The starting design was a 64-residue minibinder that lay against anti-sigma F factor from Clostridium kluyveri, pairing its first strand with a strand of the target.

Target sequence: MYDNSMKIEFISKSQNESFARVSVAAFVSQLDPTLDELTDVKTAVSEAVTNSIIHGYENKEGIVKIEASIKGRELILIVEDNGIGIENIDMAMQPLYTSKPELERSGMGFTVMETFMDSLQVESEKNKGTRLIMKKVFNSLS

Starting binder: GKQIAEAVNIKEPSEEALKTPEFQKKVEETIEKLKKELAHDGILKDIKIYPAGNKLTIILFYQQ

A model of the two together, with the target as the first chain:
Amino acid sequence: MYDNSMKIEFISKSQNESFARVSVAAFVSQLDPTLDELTDVKTAVSEAVTNSIIHGYENKEGIVKIEASIKGRELILIVEDNGIGIENIDMAMQPLYTSKPELERSGMGFTVMETFMDSLQVESEKNKGTRLIMKKVFNSLS
Amino acid sequence: GKQIAEAVNIKEPSEEALKTPEFQKKVEETIEKLKKELAHDGILKDIKIYPAGNKLTIILFYQQ
Repeated sequence: MYDNSMKIEFISKSQNESFARVSVAAFVSQLDPTLDELTDVKTAVSEAVTNSIIHGYENKEGIVKIEASIKGRELILIVEDNGIGIENIDMAMQPLYTSKPELERSGMGFTVMETFMDSLQVESEKNKGTRLIMKKVFNSLS
Repeated sequence: GKQIAEAVNIKEPSEEALKTPEFQKKVEETIEKLKKELAHDGILKDIKIYPAGNKLTIILFYQQ
């Protein structure tokens, strides 16, 4: 049982990325996060939503769903789309470390999400969408 | 079928800390914890480990 939760959904338009970021940030503020912790979460939301808009729906219209839940000091953040999914998540989750922009462009922001959150779980099936589950424990206070 | 991956990263104070027996034990314990969390999610296909500076990213890949 979560201490608190919220769900939002919106059309996969780029304007709604900022709506998602602000909405999750407002929800997470109940944990009194540090600026760094809040920025980490906002960045992860940005990458996850952009992934759904650009890669999931390929700039076609779809629905992005976000669920944020809190238990103690842990945030559980779920971002889900019903887009084209990821054919091979092993390939898609390889770190993007290159001086070549075209290789960085093929990334889906997973390295960023992994870096700023404590964990990232990816569930995907080709043509059935992608579900990202991210967790972060907020340590700022005792 | 459905693909599932779980990634965690472990940060240490320095790159040298990643080379200690204590850290190796921490990595092994983390992998076992992840295996237990995902035990019912399908067949384990791969474990990838990516060091970068003072950070280690561990990813387990499952196929349902």

All structures were modelled, and every binding outcome is a prediction drawn from them, not a measurement.

Binder residues Q3, A5 and A7 made backbone hydrogen bonds with target S124, V122 and L120. Beside this pairing, binder F61 covered target I89, D90 and M93. Target D90 formed a salt bridge with binder K48 but also faced the like charge of binder D46.

## Step 1: A7L

A7, in strand 1, rested against target E114 and paired with target L120. The A7L variant was predicted to bind about as well as the starting design, which remained the incumbent. Leucine added side-chain contact with target L120, but the salt bridge from binder K48 to target D90 was lost, so gains and losses may have cancelled.

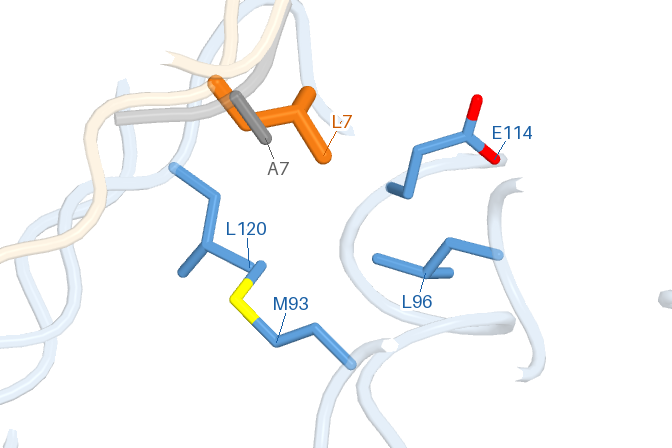
A7L, with the old side chain in gray, the new one in orange and target M93, L96, E114 and L120 in blue. Dashes in these pictures mark polar contacts in a single prediction; the discussion ignores those that don't recur across predictions.

## Step 2: E6Y/A7L/D41L/D46N

E6 and A7 touched target Q121 and E114 respectively, D41 in helix 2 had no lasting contact, and D46 in strand 2 lay near target D90. Following E6Y/A7L/D41L/D46N, the modelled complex was more stable, and this variant became the incumbent.

Y6 and L41 both leaned on target Q121, L7 extended to target M93 and L120, and N46 hydrogen-bonded to target D90. Removing acids near an acidic surface and adding nonpolar contact probably helped, though no single replacement could be credited.

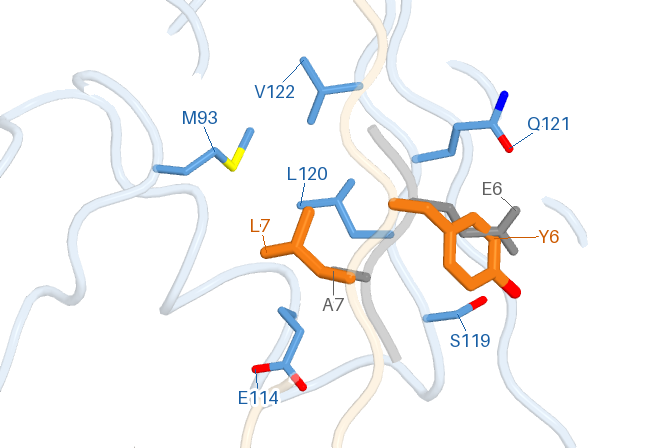
A7L and E6Y beside target M93, E114, L120 and Q121.

## Step 3: K33R

K33, in helix 2, made no regular contact with the target. K33R seemed to leave predicted affinity intact and was not kept. Arginine preserved the charge and likewise stayed out of the interface.

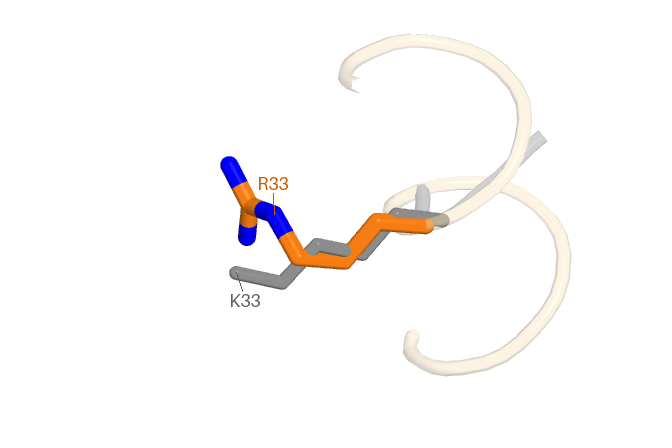
K33R, with no target residue close enough to draw.

## Step 4: Y6T/N46G/K55Y/F61R

Y6 touched target Q121, and N46 bonded to target D90. In strand 3, K55 engaged target E114 and T115, while F61 covered target I89, D90 and M93. Together, Y6T/N46G/K55Y/F61R yielded a far looser predicted binder, which was dropped.

T6 hydrogen-bonded to target Q121, and R61 formed a salt bridge with target D90 but left M93. G46 and Y55 held no contact. The new polar bonds apparently could not repay these combined losses.

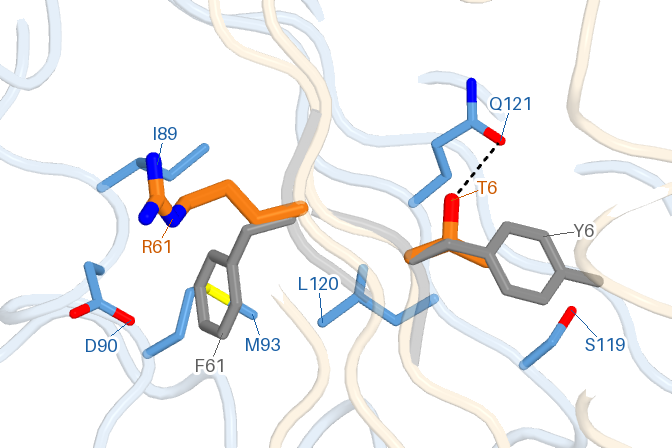
F61R and Y6T with target I89, D90, M93 and Q121.

## Step 5: I49L

I49, in strand 2, did not engage the target. The I49L variant was expected to bind slightly more avidly than the incumbent and replaced it. Leucine made no lasting target contact either, so the contacts did not explain the gain.

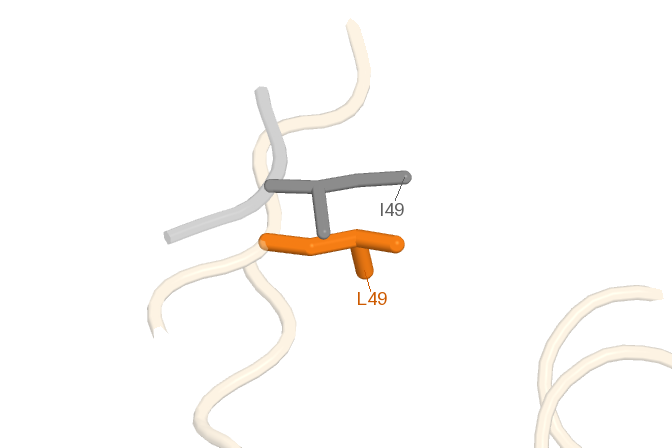
I49L, with no target residue near enough to show.

## Step 6: F61K

The F61 ring lay across target I89, D90 and M93. Following F61K, the complex was computed to be less stable, so phenylalanine stayed. Lysine formed a salt bridge with target D90 but gave up I89 and M93, and binder N46 lost its hydrogen bond. Covering the nonpolar patch probably mattered more than adding a charge pair.

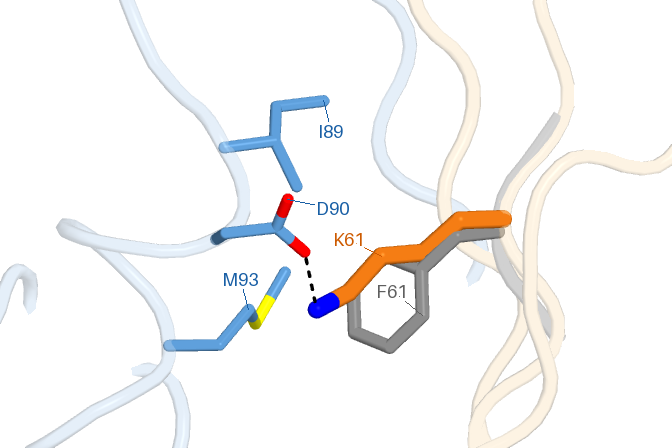
F61K against target I89, D90 and M93.

## Step 7: Y50K

Y50, in strand 2, rested on target P95. Y50K appeared to leave modelled affinity about the same and was not adopted. Lysine hydrogen-bonded to the backbone of target M93 instead, perhaps an even trade for the ring contact.

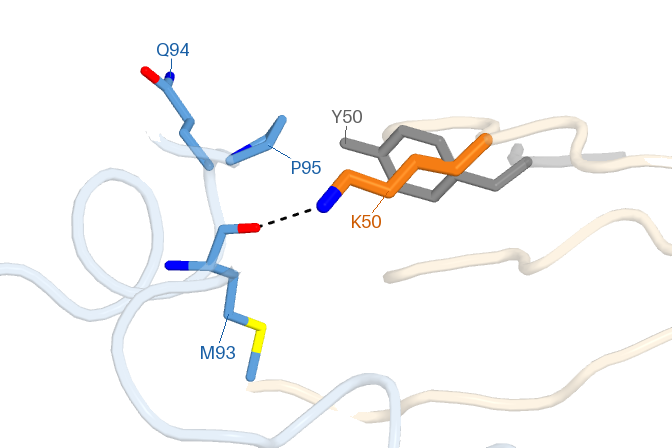
Y50K near target M93, Q94 and P95.

## Step 8: G1V/Q3T/Y50S/F61Y

The terminal G1 grazed target E125, and the Q3 side chain bonded to the backbone of target I86, E87 and I89. Y50 met target P95, and F61 covered the patch around target M93. Applied together, G1V/Q3T/Y50S/F61Y gave a much looser binder in the prediction, and the incumbent stood.

T3 kept the strand pairing but lost glutamine's side-chain bonds, and S50 lost contact. V1 only brushed the target, while Y61 retained phenylalanine's partners. Threonine's shorter reach was a plausible cause, but it was not tested alone.

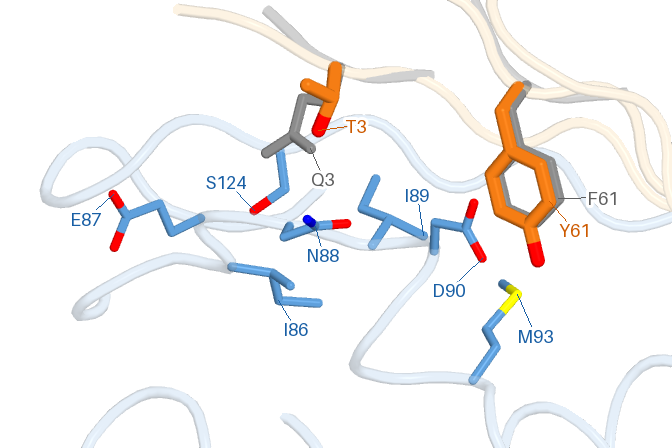
Q3T and F61Y with target I86, E87, I89, D90, M93 and S124.

## Step 9: F61H

F61 still spanned target I89, D90 and M93. The F61H variant was predicted to bind less avidly than the incumbent and was set aside. Histidine hydrogen-bonded to target D90 but missed M93, and salt bridges from binder K2, K48 and K55 disappeared. As with lysine, a polar bond seemed a poor substitute for covering the methionine.

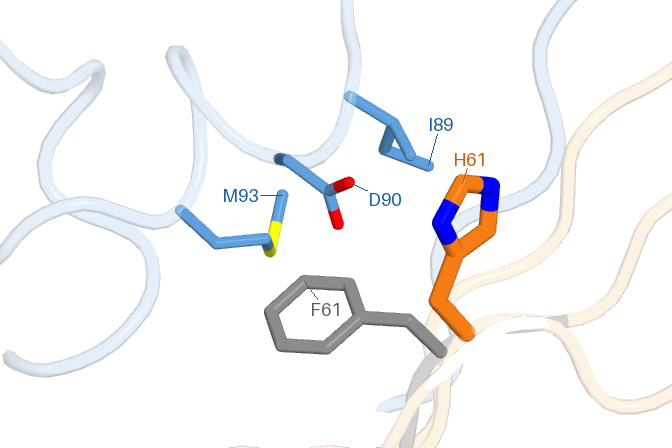
F61H against target I89, D90 and M93.

## Step 10: Y50L

The Y50 ring sat against target P95. After Y50L, the modelled complex was slightly more stable, and the replacement was carried forward. Leucine only skimmed target M93, but binder N9 gained hydrogen bonds with target E114, and binder K48 bonded to the backbone of target D90. The benefit may therefore have been indirect.

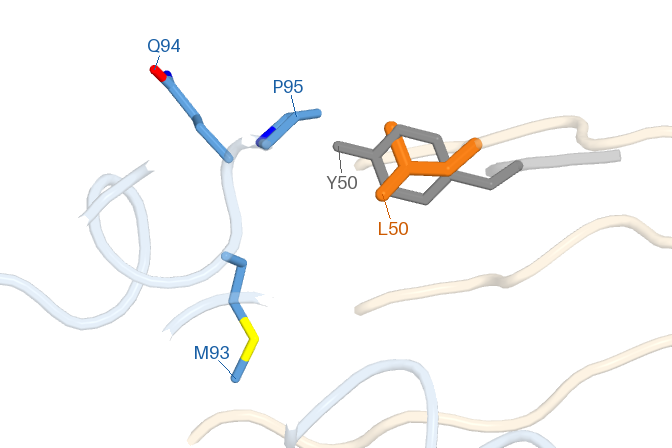
Y50L near target M93, Q94 and P95.

## Step 11: L38K/L41N/N46D/L49I

L38, in helix 2, and L49 had no regular target partners, whereas L41 touched target Q121 and N46 bonded to target D90. L38K/L41N/N46D/L49I seemed to diminish predicted affinity greatly and was discarded.

K38 hydrogen-bonded to target Q121, but N41 scarcely reached it, and D46 again put an acid beside target D90. Binder L7 also slipped from target M93 and L120. Repulsion and poorer packing probably both contributed, in unknown shares.

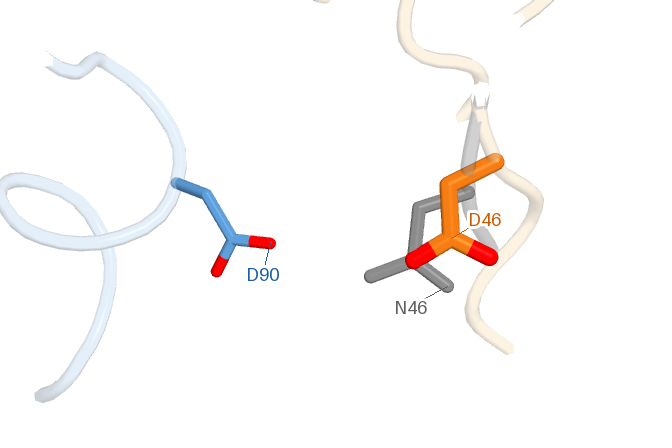
N46D beside target D90.

## Step 12: Y6S

Y6 lay against target Q121 on the paired strand. Y6S yielded a binder computed to be looser, so tyrosine was retained. Serine made only glancing contact with target L120 and Q121, and binder L41 lost its hold on Q121. The small side chain probably left this surface uncovered.

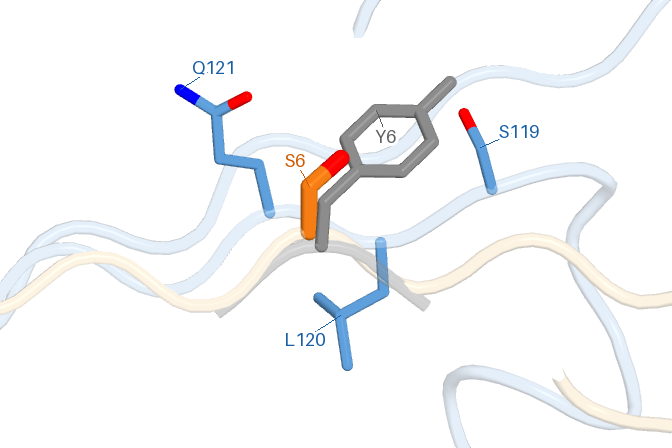
Y6S with target S119, L120 and Q121.

## Step 13: Y6L

The same tyrosine over target Q121 was replaced with leucine. The Y6L variant was expected to bind less avidly than the incumbent and was not kept. Leucine did reach target Q121, yet binder L41 again lost that contact, and the backbone of binder N9 released target E114, as it had with serine. Nonpolar bulk alone apparently could not stand in for the broad ring.

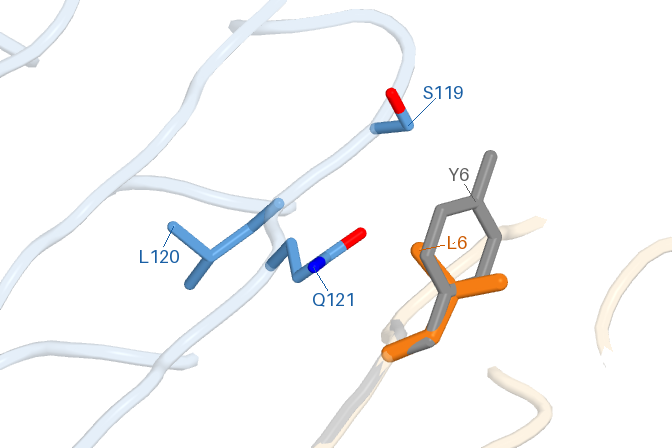
Y6L with target S119, L120 and Q121.

## Step 14: I43E/L50Y/A52M/Q63E

I43 and A52 in strand 2 and Q63 in strand 3 had no lasting target contact, and L50 brushed target M93. Following I43E/L50Y/A52M/Q63E, the predicted complex was slightly less stable, leaving the incumbent in place.

Y50 reached target P95 and M113, and M52 met target Y97 and E114, but binder L7 and N9 lost interactions with E114. Those losses, or the added negative charge, may have outweighed the new packing.

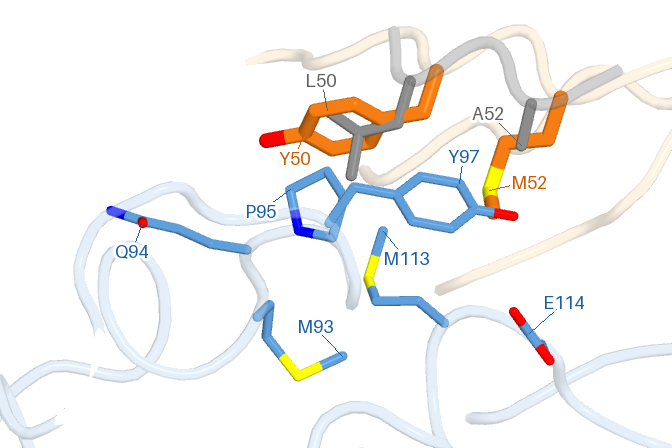
L50Y and A52M among target M93, P95, Y97, M113 and E114.

## Step 15: N9G

N9, in strand 1, engaged target E114 through both side chain and backbone. N9G seemed to enhance computed affinity, and the variant became the incumbent. Glycine kept only the backbone hydrogen bond, so the contacts did not account for the gain. Its flexibility may have eased strain where the strand pairing ended.

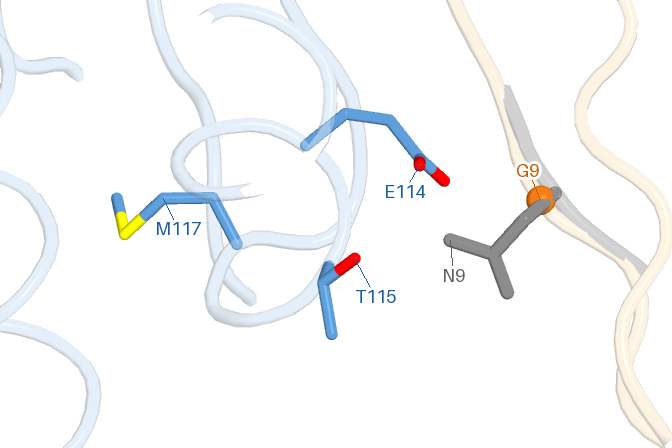
N9G beside target E114, T115 and M117.

## Step 16: N46Y

N46 hydrogen-bonded to target D90. N46Y yielded a binder predicted to be equivalent to the incumbent, and asparagine stayed. Tyrosine bonded to target D90 and lay against it, while binder K48 lost its bond to that residue's backbone. Either neutral hydrogen-bonding side chain appeared to serve.

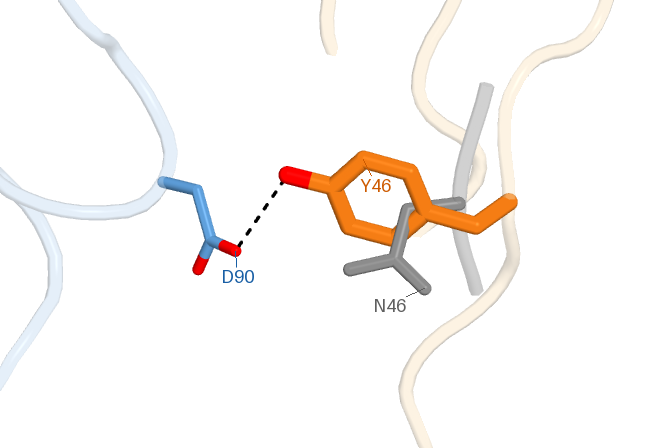
N46Y beside target D90.

## The resulting design

The best design carried E6Y/A7L/N9G/D41L/D46N/I49L/Y50L and was predicted to bind far better than the start, with a confidently modelled interface.

Final binder: GKQIAYLVGIKEPSEEALKTPEFQKKVEETIEKLKKELAHLGILKNIKLLPAGNKLTIILFYQQ

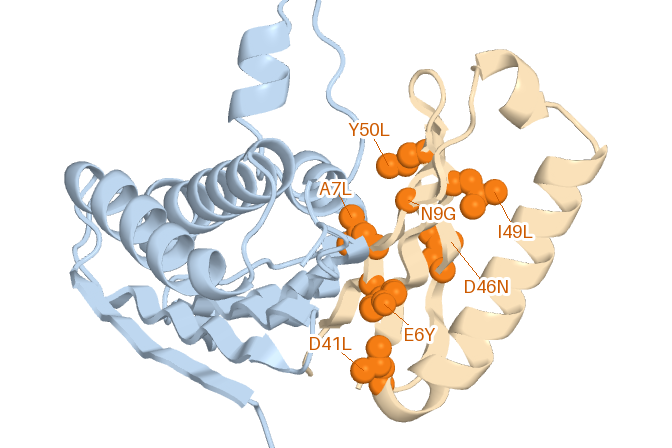
The final complex, with the target in pale blue, the binder in pale orange and side chains that differ from the start as orange spheres.

The predictions favored a binder strand paired with target L120 to S124, with binder Q3 reaching the backbone around target I86 to I89. Along that strand, tyrosine at binder position 6 outperformed serine and leucine over target Q121, and glycine outperformed asparagine at position 9. Binder L7 and L41 added packing, though their benefit appeared only in combination with other replacements. Leucines at binder positions 49 and 50 each helped slightly, with little or no direct contact.

Against the target's helices, the models preferred phenylalanine at binder position 61, covering target I89 and M93, and a neutral hydrogen-bond donor at position 46, facing target D90. Binder K2, K48 and K55 complemented target E123, D90 and E114. The predictions argued against trading the rings at binder positions 6 and 61 for smaller or charged side chains and, on the less certain evidence of combined replacements, against shortening Q3, removing K55 or placing an acid beside target D90.